Our target was proline-serine-threonine phosphatase-interacting protein 2-like, from Otomorpha, possibly just one domain of it: MEDFREKQKETRKKTEHQMDALHKQKATQYKKTIEFKKTYEQKCRDKEEAEQNMNRNATTSSVKQQEKLYSKTQQAKNSAEEADNMYNSNVCLLGKIREDGRNEYVKSM

We began with this 80-residue minibinder: SDELRSLGDQVLSVLEENGVDPNKIQEVRDMIERSIAILDSSPSEDPRLEPEKKIDYLFDRILRAAQIIKEEAAAAAAHN

Predicted complex (target, then binder):
């Protein structure tokens, strides 16, 4: 009885430590993922503004100015795509952390 | 819902291997199925990040319940 209770205590302490570590790792990654979400949203707004600026000037500006606005719009599209990829990768990492943590936790049960 | 089902299968297997009472295993199975139903029926405005929060919550509930039931079964076996 005493030996069983001591062993059960050690097992519970280990699993609580593993769960706490998982929660801390997830919290850190979640904060990081929120920052990528904010960046993605900003890049999408920048892209929309560039597209609107290009459209507003489509009939009233010089050919040289139109080419400059098109180039700026293309840069904004590329930046939004990169931010989209980074946001998505960091969301996927949340799932990866959970999966790895699950495998460790279930093994120690 | 695939992830919760995978977790559920793993957890139920551990409980079966540890000789847990079939009625208690069924309680955990029912909890898993209810959790999947909650996730499948939940609308989401943010299809990327919001589901992660929901899955984390349900994931934790399943693991906690399974751990308690396993510990109760081990304690009962130790008294015999």
């Amino acid at each position: 009885m005493e030996d069983f209770r001591e062993k059960q205590k050690e097992t519970r302490k280990k699993t609580e430590h593993q769960m706490d570590a998982l929660h801390k790792q997830k919290a850190t990654q979640y904060k990081k993922t929120i920052e990528f979400k904010k960046t993605y949203e900003q890049k999408c707004r920048d892209k929309e503004e560039a597209e609107q600026n290009m459209n507003r000037n489509a009939t009233t500006s010089s050919v040289k100015q139109q080419e400059k606005l098109y180039s700026k719009t293309q840069q904004a599209k590329n930046s939004a795509e990169e931010a989209d990829n980074m946001y998505n990768s960091n969301v996927c990492l949340l799932g990866k952390i959970r999966e790895d943590g699950r495998n460790e936790y279930v093994k120690s049960m | 819902s695939d992830e919760l089902r995978s977790l559920g299968d793993q957890v139920l297997s551990v409980l079966e291997e540890n000789g847990v009472d079939p009625n208690k295993i069924q309680e955990v199975r029912d909890m898993i199925e209810r959790s999947i139903a909650i996730l499948d029926s939940s609308p989401s405005e943010d299809p990327r990040l919001e589901p992660e929060k929901k899955i984390d919550y349900l994931f934790d509930r399943i693991l906690r319940a399974a751990q308690i039931i396993k510990e109760e079964a081990a304690a009962a076996a130790a008294h015999n």

The site ran along the target's helices. It was rich in positive charge, including Arg12, Lys26, Lys37, Arg98 and Arg102, with tyrosines and nonpolar residues in between. The binder faced it with its first helix, its third helix and the loop leading into the third.

Every structure and binding effect you will meet here was computed, and none was measured. Each design was built on the best one so far, the reference, and compared with it.

## Design 1: E71S

We opened with E71S, in the binder's third helix. Glu71 had formed a salt bridge with the target's Arg12 and a backbone hydrogen bond to its Gln8.

Under E71S, predicted affinity held steady, and the starting design remained the reference. Serine only grazed those two partners, so the salt bridge seemed dispensable, perhaps offset by a new contact between binder Gln67 and target Thr15.

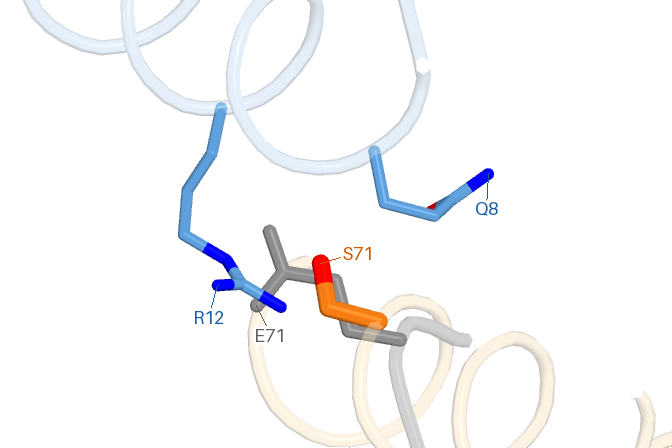
E71S beside target Gln8 and Arg12, with the old side chain in gray, the new one in orange and target residues in blue. Here and below, any dashes link polar atoms that lie close in one sampled model; the text goes by what most predictions agree on, which may be fewer bonds.

## Design 2: R48L

Next came R48L, in the loop. The binder's Arg48 had paired with the target's Asp84 and rested against its Tyr87.

With this replacement, predicted binding was much poorer. Leucine touched the target's Tyr87 and Val91, but the salt bridge was gone, as was the hydrogen bond from binder Asp46 to Tyr87. Nonpolar contact apparently could not make up for them.

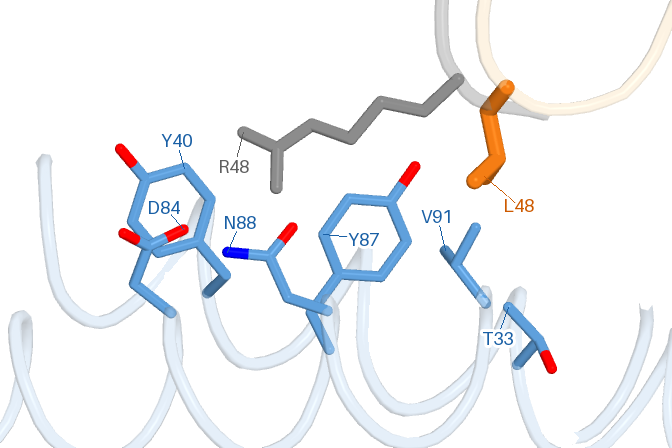
R48L with target Asp84, Tyr87, Asn88 and Val91.

## Design 3: R48E

R48E reversed the charge of that same arginine, the partner of target Asp84 and Tyr87.

It left a far weaker binder in the prediction. Glutamate hydrogen-bonded to Tyr87, while binder Asp46 lost its own bond there. An acid could not pair with Asp84, and probably repelled it.

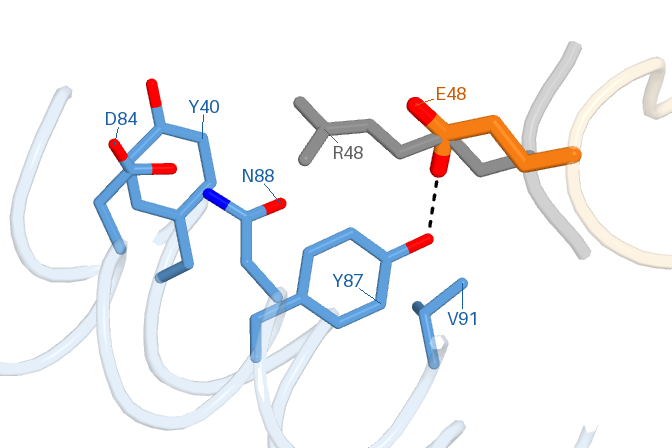
R48E with target Asp84, Tyr87 and their neighbours.

## Design 4: L49F, E52L, I55T

Here we had three replacements in the third helix: L49F, E52L and I55T. On the target, Leu49 had touched Tyr30, Glu52 had bridged to Lys26 and Arg98 and touched Leu94, and Ile55 had leaned on Arg98.

The predicted change in binding was a decrease. Phenylalanine reached more of the target, including Ile34 and Tyr87, but leucine made no salt bridges and threonine hardly met Arg98. Losing polar bonds may have outweighed the added packing, though the three effects could not be separated.

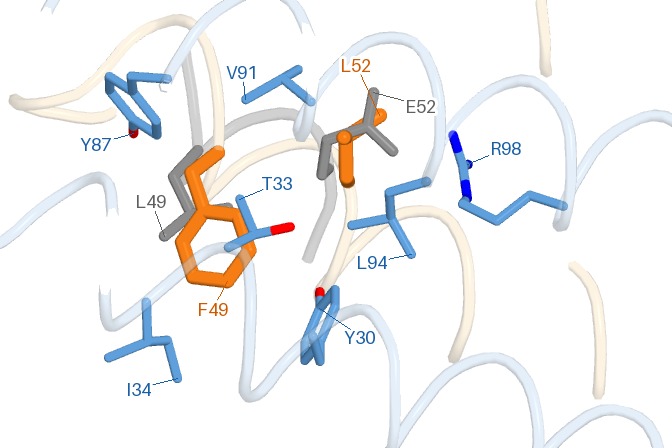
L49F and E52L among target Tyr30, Ile34, Tyr87, Leu94 and Arg98.

## Design 5: R48F

R48F put an aromatic ring in place of the binder's arginine, which had contacted target Asp84 and Tyr87.

In this case, affinity was expected to decrease. Phenylalanine lay against the target's Tyr87 and Val91, and binder Asp46 kept its hydrogen bond. That may explain why the cost was smaller than with leucine or glutamate, although none of the three could pair with Asp84.

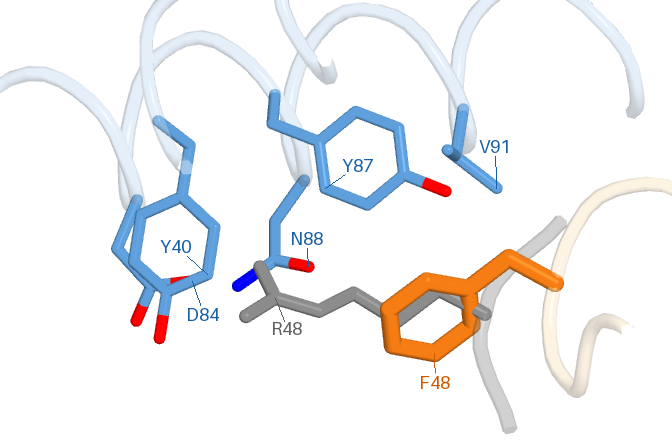
R48F with target Asp84, Tyr87 and Val91.

## Design 6: E3H, L49T, Q67T

E3H, L49T and Q67T arrived together. The binder's Glu3 had bridged to target Arg98, its Leu49 had touched Tyr30, and its Gln67 had brushed Tyr105 and Met109.

Once these were introduced, modelled binding weakened sharply, and the binder could not be placed reliably. Removing both a charge pair and nonpolar bulk was a plausible cause, but no single replacement could be blamed.

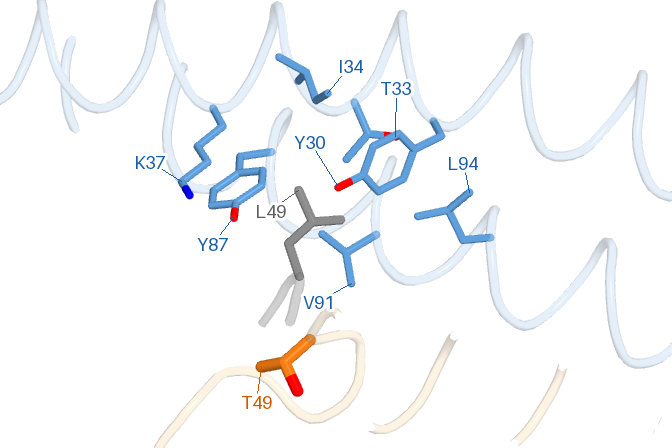
L49T overlaid on the reference pose, near target Tyr30, Thr33 and Ile34.

## Design 7: E52Q

E52Q exchanged an acid for its amide. The binder's Glu52 had held salt bridges to target Lys26 and Arg98 and touched Leu94.

Under E52Q, predicted affinity went up, and this became the reference. Glutamine hydrogen-bonded to Arg98, made a backbone hydrogen bond with target Tyr30, and nestled against Val91 and Leu94. Binder Lys53 and Asp56 also gained bonds to Tyr30. A neutral amide probably sat more comfortably than a charge beside that nonpolar patch, while still holding the arginine.

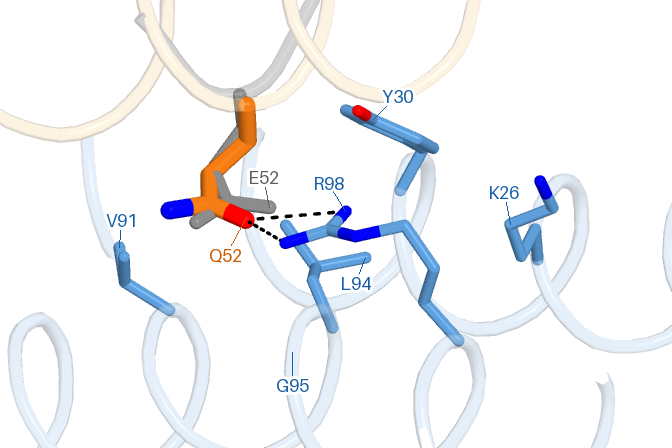
E52Q with target Lys26, Tyr30, Val91, Leu94 and Arg98.

## Design 8: E50D, A66V, A74E

Then came E50D, A66V and A74E, all in the third helix. Glu50 had no lasting partner, Ala66 had just reached target Met109, and Ala74 had touched target Phe4.

With these made, binding was predicted to be better, and all three entered the reference. The binder shifted its pose. Asp50 still had no regular partner, Val66 settled against Met109, and Glu74 bridged to target Arg12. Binder Val11 and Leu15 also closed around Met109, while the start of the first helix lost contacts with target Arg98 and Arg102. The nonpolar cluster and the new charge pair may both have helped, but neither was tested alone.

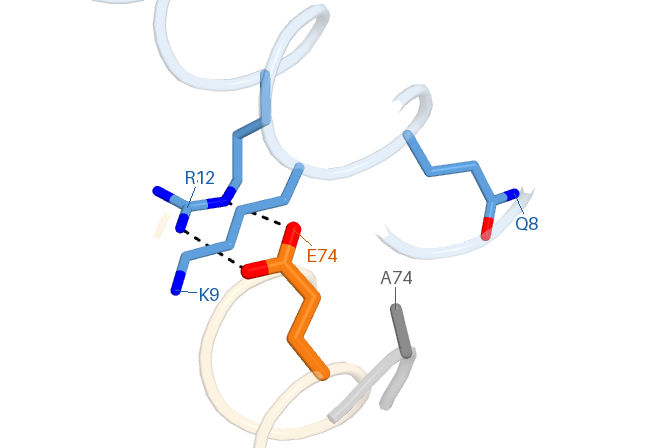
A74E near target Gln8, Lys9 and Arg12, with the old binder overlaid on the new pose.

## Design 9: D56Q

D56Q changed a binder aspartate that lay against target Lys26 and Arg98 and formed salt bridges with both.

The replacement left a much weaker predicted binder, with no dependable pose. Position 56 probably needed its negative charge to sit between two positive side chains, so what suited position 52 did not transfer.

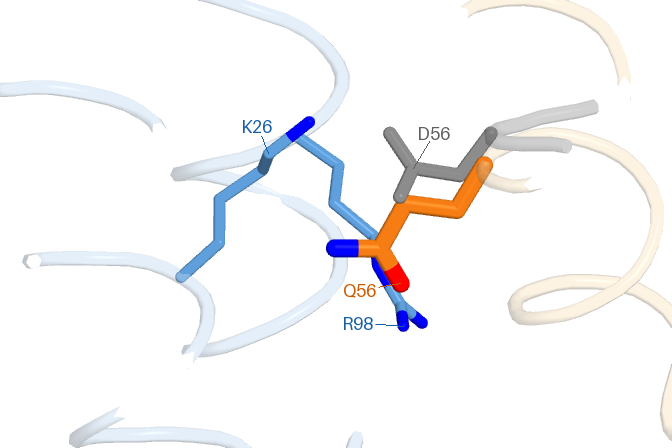
D56Q overlaid on the reference pose, with target Lys26 and Arg98.

## Design 10: L7T

L7T took us to the first helix, where the binder's Leu7 only skimmed target Arg102 and Val106.

The computed effect was a large decrease in binding, and no convincing arrangement emerged. Such light contacts did not explain it. Leucine may have supported the binder's own fold, since threonine is smaller and less suited to helices.

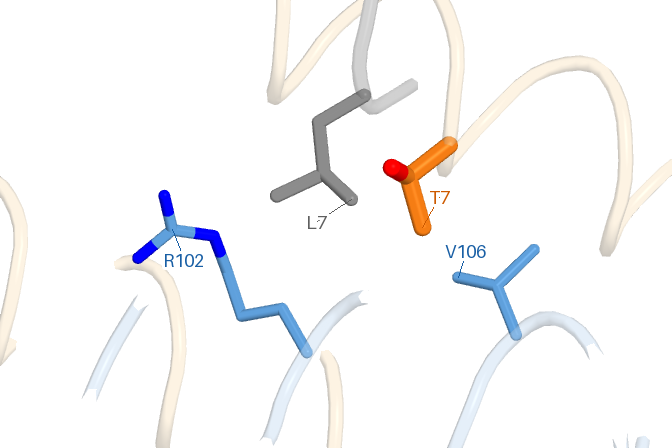
L7T overlaid on the reference pose, with target Arg102 and Val106.

## Design 11: Q52E, Q67L, E71K

This design combined Q52E, Q67L and E71K. The binder's Gln52 now hydrogen-bonded to target Arg98 and the backbone of Val91 and Gly95. Its Gln67 bonded to target Glu16, and its Glu71 paired with Arg12, though close to the like-charged Glu16.

In this event, predicted affinity fell steeply. Glu52 bridged to Arg98 but lost the backbone bonds, Leu67 merely touched Glu16, and Lys71 scarcely reached Arg12. Glutamate cannot donate hydrogen bonds as glutamine does, which fitted design 7, but the other replacements may have shared the cost.

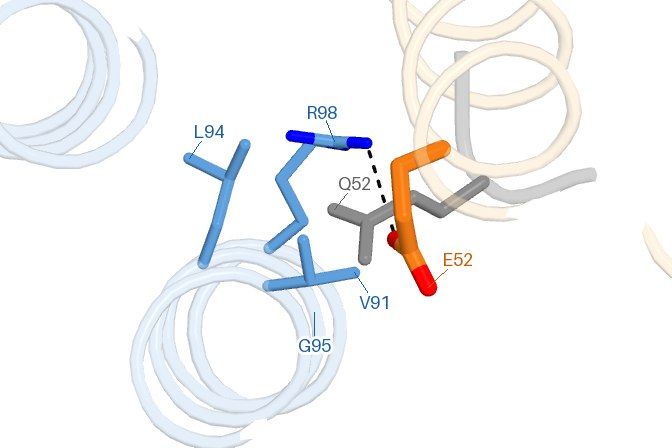
Q52E with target Val91, Leu94, Gly95 and Arg98.

## Design 12: R48D

R48D returned us to the loop. The binder's Arg48 now bridged to target Asp84, hydrogen-bonded to Asn88 and touched Tyr87 and Val91.

With aspartate introduced, binding was predicted to weaken greatly, and the pose became uncertain. Every replacement tried here had pointed to the same likely need: a long, positive side chain that could reach Asp84.

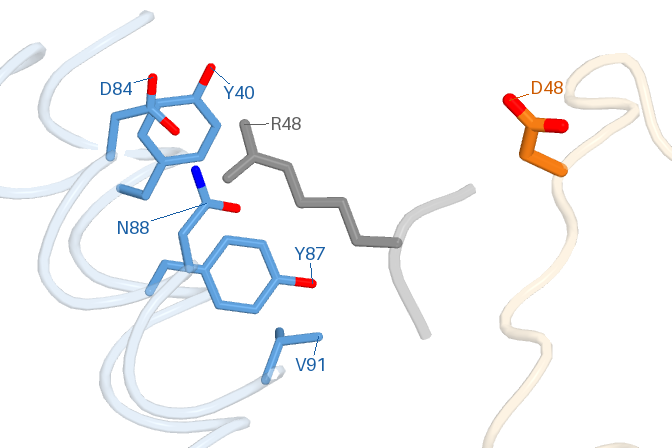
R48D overlaid on the reference pose, with target Asp84, Tyr87, Asn88 and Val91.

## Design 13: D46E

D46E lengthened a nearby loop residue by one carbon. The binder's Asp46 had paired with target Lys37 and hydrogen-bonded to Tyr87.

Under D46E, predicted affinity dropped a long way, leaving no trustworthy pose. The charge was unchanged, so geometry probably mattered. Aspartate's short reach may have suited both partners, or helped shape the loop.

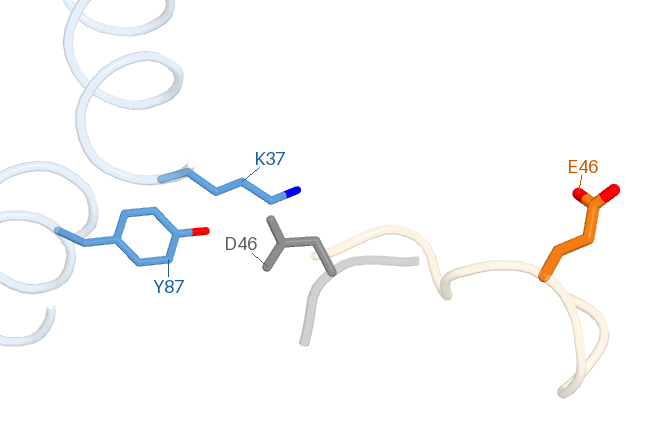
D46E overlaid on the reference pose, with target Lys37 and Tyr87.

## Design 14: Q52R, K53R, F59R

Q52R, K53R and F59R placed three arginines along the third helix. Gln52 had bonded to the target's Val91, Gly95 and Arg98, Lys53 had grazed its Tyr30 and Arg98, and Phe59 had rested on its Arg102 and Tyr105.

With these changes, binding was expected to be far poorer, and the complex could not be modelled with confidence. Added positive charge facing Arg98 and Arg102 was a likely problem, along with the lost amide and ring.

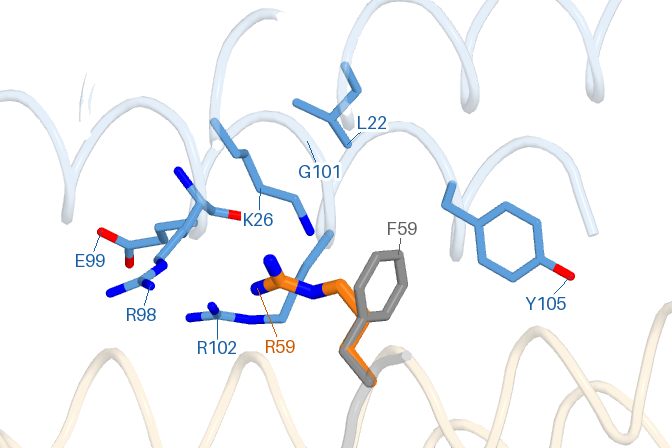
F59R overlaid on the reference pose, near target Arg98, Arg102 and Tyr105.

## Design 15: D46N, R48N, E71D

Next we saw D46N, R48N and E71D. The original binder residues had formed salt bridges with target Lys37, Asp84 and Arg12, respectively.

The set left a far weaker binder by prediction, without a settled pose. Neutralizing both loop charges seemed the likeliest cause, given the earlier results there, although shortening Glu71 could have contributed.

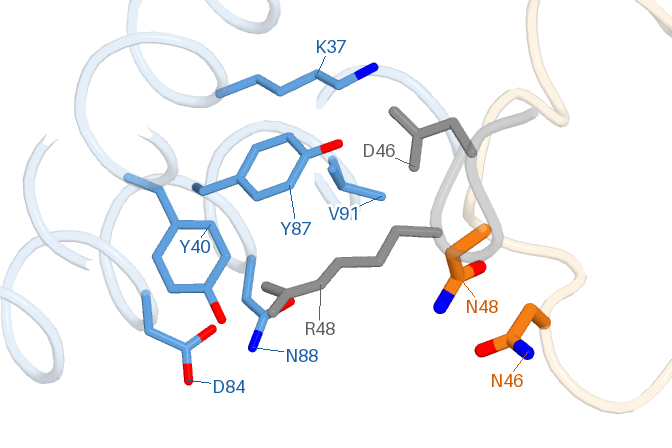
R48N and D46N overlaid on the reference pose, with target Lys37, Asp84 and Tyr87.

## Design 16: K53T

K53T shortened a third-helix lysine that had made only glancing contact with target Tyr30 and Arg98.

The predicted change in binding was an increase, and this became the reference. Threonine hydrogen-bonded to Arg98, and binder Leu7 regained contact with target Arg102, although the binder lost some packing against Val91 and Thr33. The gain probably came from trading a positive charge near Arg98 for a small hydrogen-bonding partner.

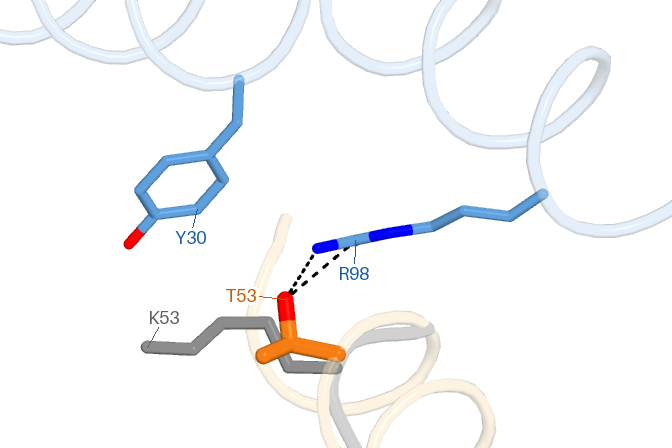
K53T with target Tyr30 and Arg98.

## Design 17: N18T, Q52N, V66E

This design carried N18T, Q52N and V66E. The binder's Asn18 had bonded to the backbone of target Met109, and its Val66 had pressed against that residue. Gln52 had bonded to the target's Arg98 and its backbone at Val91 and Gly95.

In this case, affinity was expected to decrease substantially. Thr18 had no stable partner, Glu66 only brushed target Tyr105, and Asn52 kept just the bond to Arg98. The shorter amide probably could not reach the backbone, but the loosened hold on Met109 may have mattered as much.

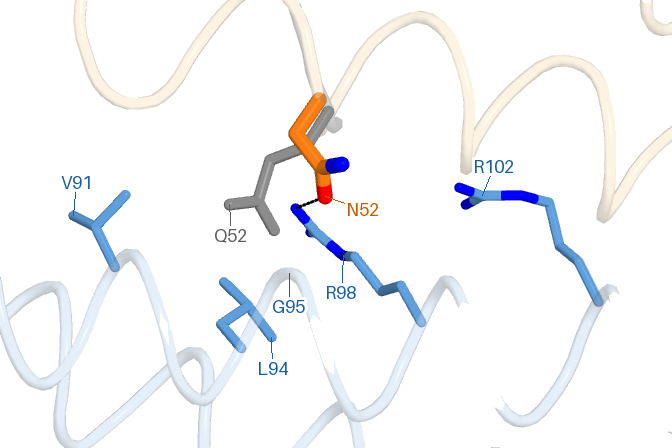
Q52N with target Val91, Gly95, Arg98 and Arg102.

## Design 18: L7K, D60N, E74A

Here the replacements were L7K, D60N and E74A. The binder's Leu7 had leaned on target Arg102, its Asp60 had paired with Lys26, and its Glu74 had bridged to Arg12 and touched Lys9.

Once they were introduced, modelled binding weakened severely, and no reliable placement was found. All three made the binder more positive against an already positive surface, a likely if unseparated cause.

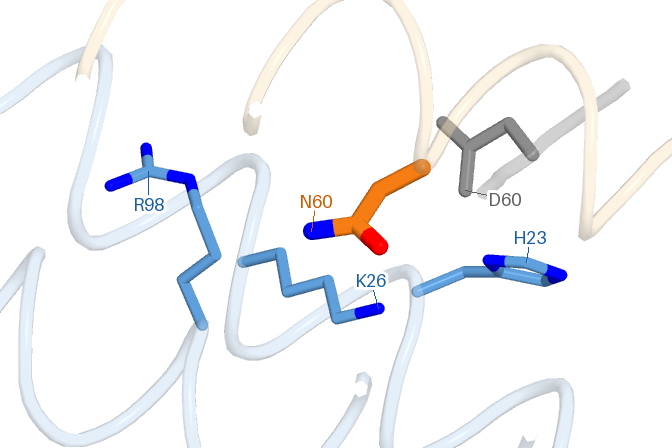
D60N overlaid on the reference pose, with target His23, Lys26 and Arg98.

## What the predictions favored

The best overall was design 16, which carried E50D, E52Q, K53T, A66V and A74E. It was predicted to bind far better than the start, with a confidently modelled interface.

Its sequence was: SDELRSLGDQVLSVLEENGVDPNKIQEVRDMIERSIAILDSSPSEDPRLDPQTKIDYLFDRILRAVQIIKEEAEAAAAHN

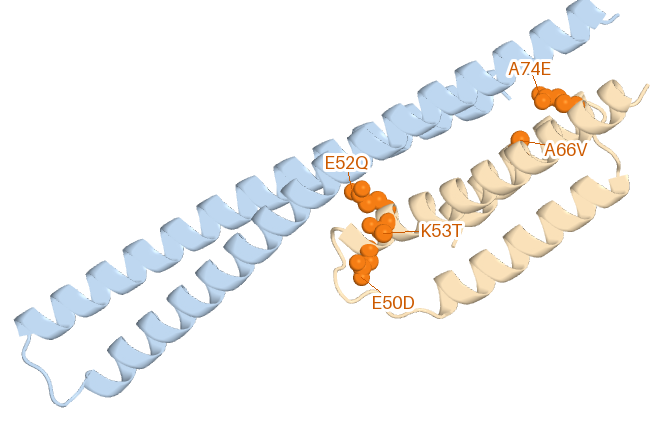
The whole final complex, with the target in pale blue, the binder in pale orange and side chains that differ from the start as orange spheres.

So what did this target want? In the binder's loop, the predictions favored a short acid at 46 for target Lys37 and Tyr87, and arginine at 48 for Asp84. Around the target's Arg98, they favored glutamine at 52, able to reach the backbone, threonine at 53, and aspartate at 56, which also paired with Lys26. Leucine was preferred to threonine at 7.

The evidence elsewhere was less direct. The best design had binder Phe59 against target Arg102 and Tyr105, Asp60 paired with Lys26, and Glu74 paired with Arg12. Its Val11, Val14, Leu15 and Val66 formed a nonpolar cradle for target Met109. Position 71 had tolerated serine in the starting design.

The predictions argued against disturbing the loop's charge pairs, neutralizing Asp56, or adding positive charge opposite the target's arginines. Acids alone were not the answer, however: at positions 52 and 53, neutral hydrogen-bonding side chains were favored over the charged ones they replaced.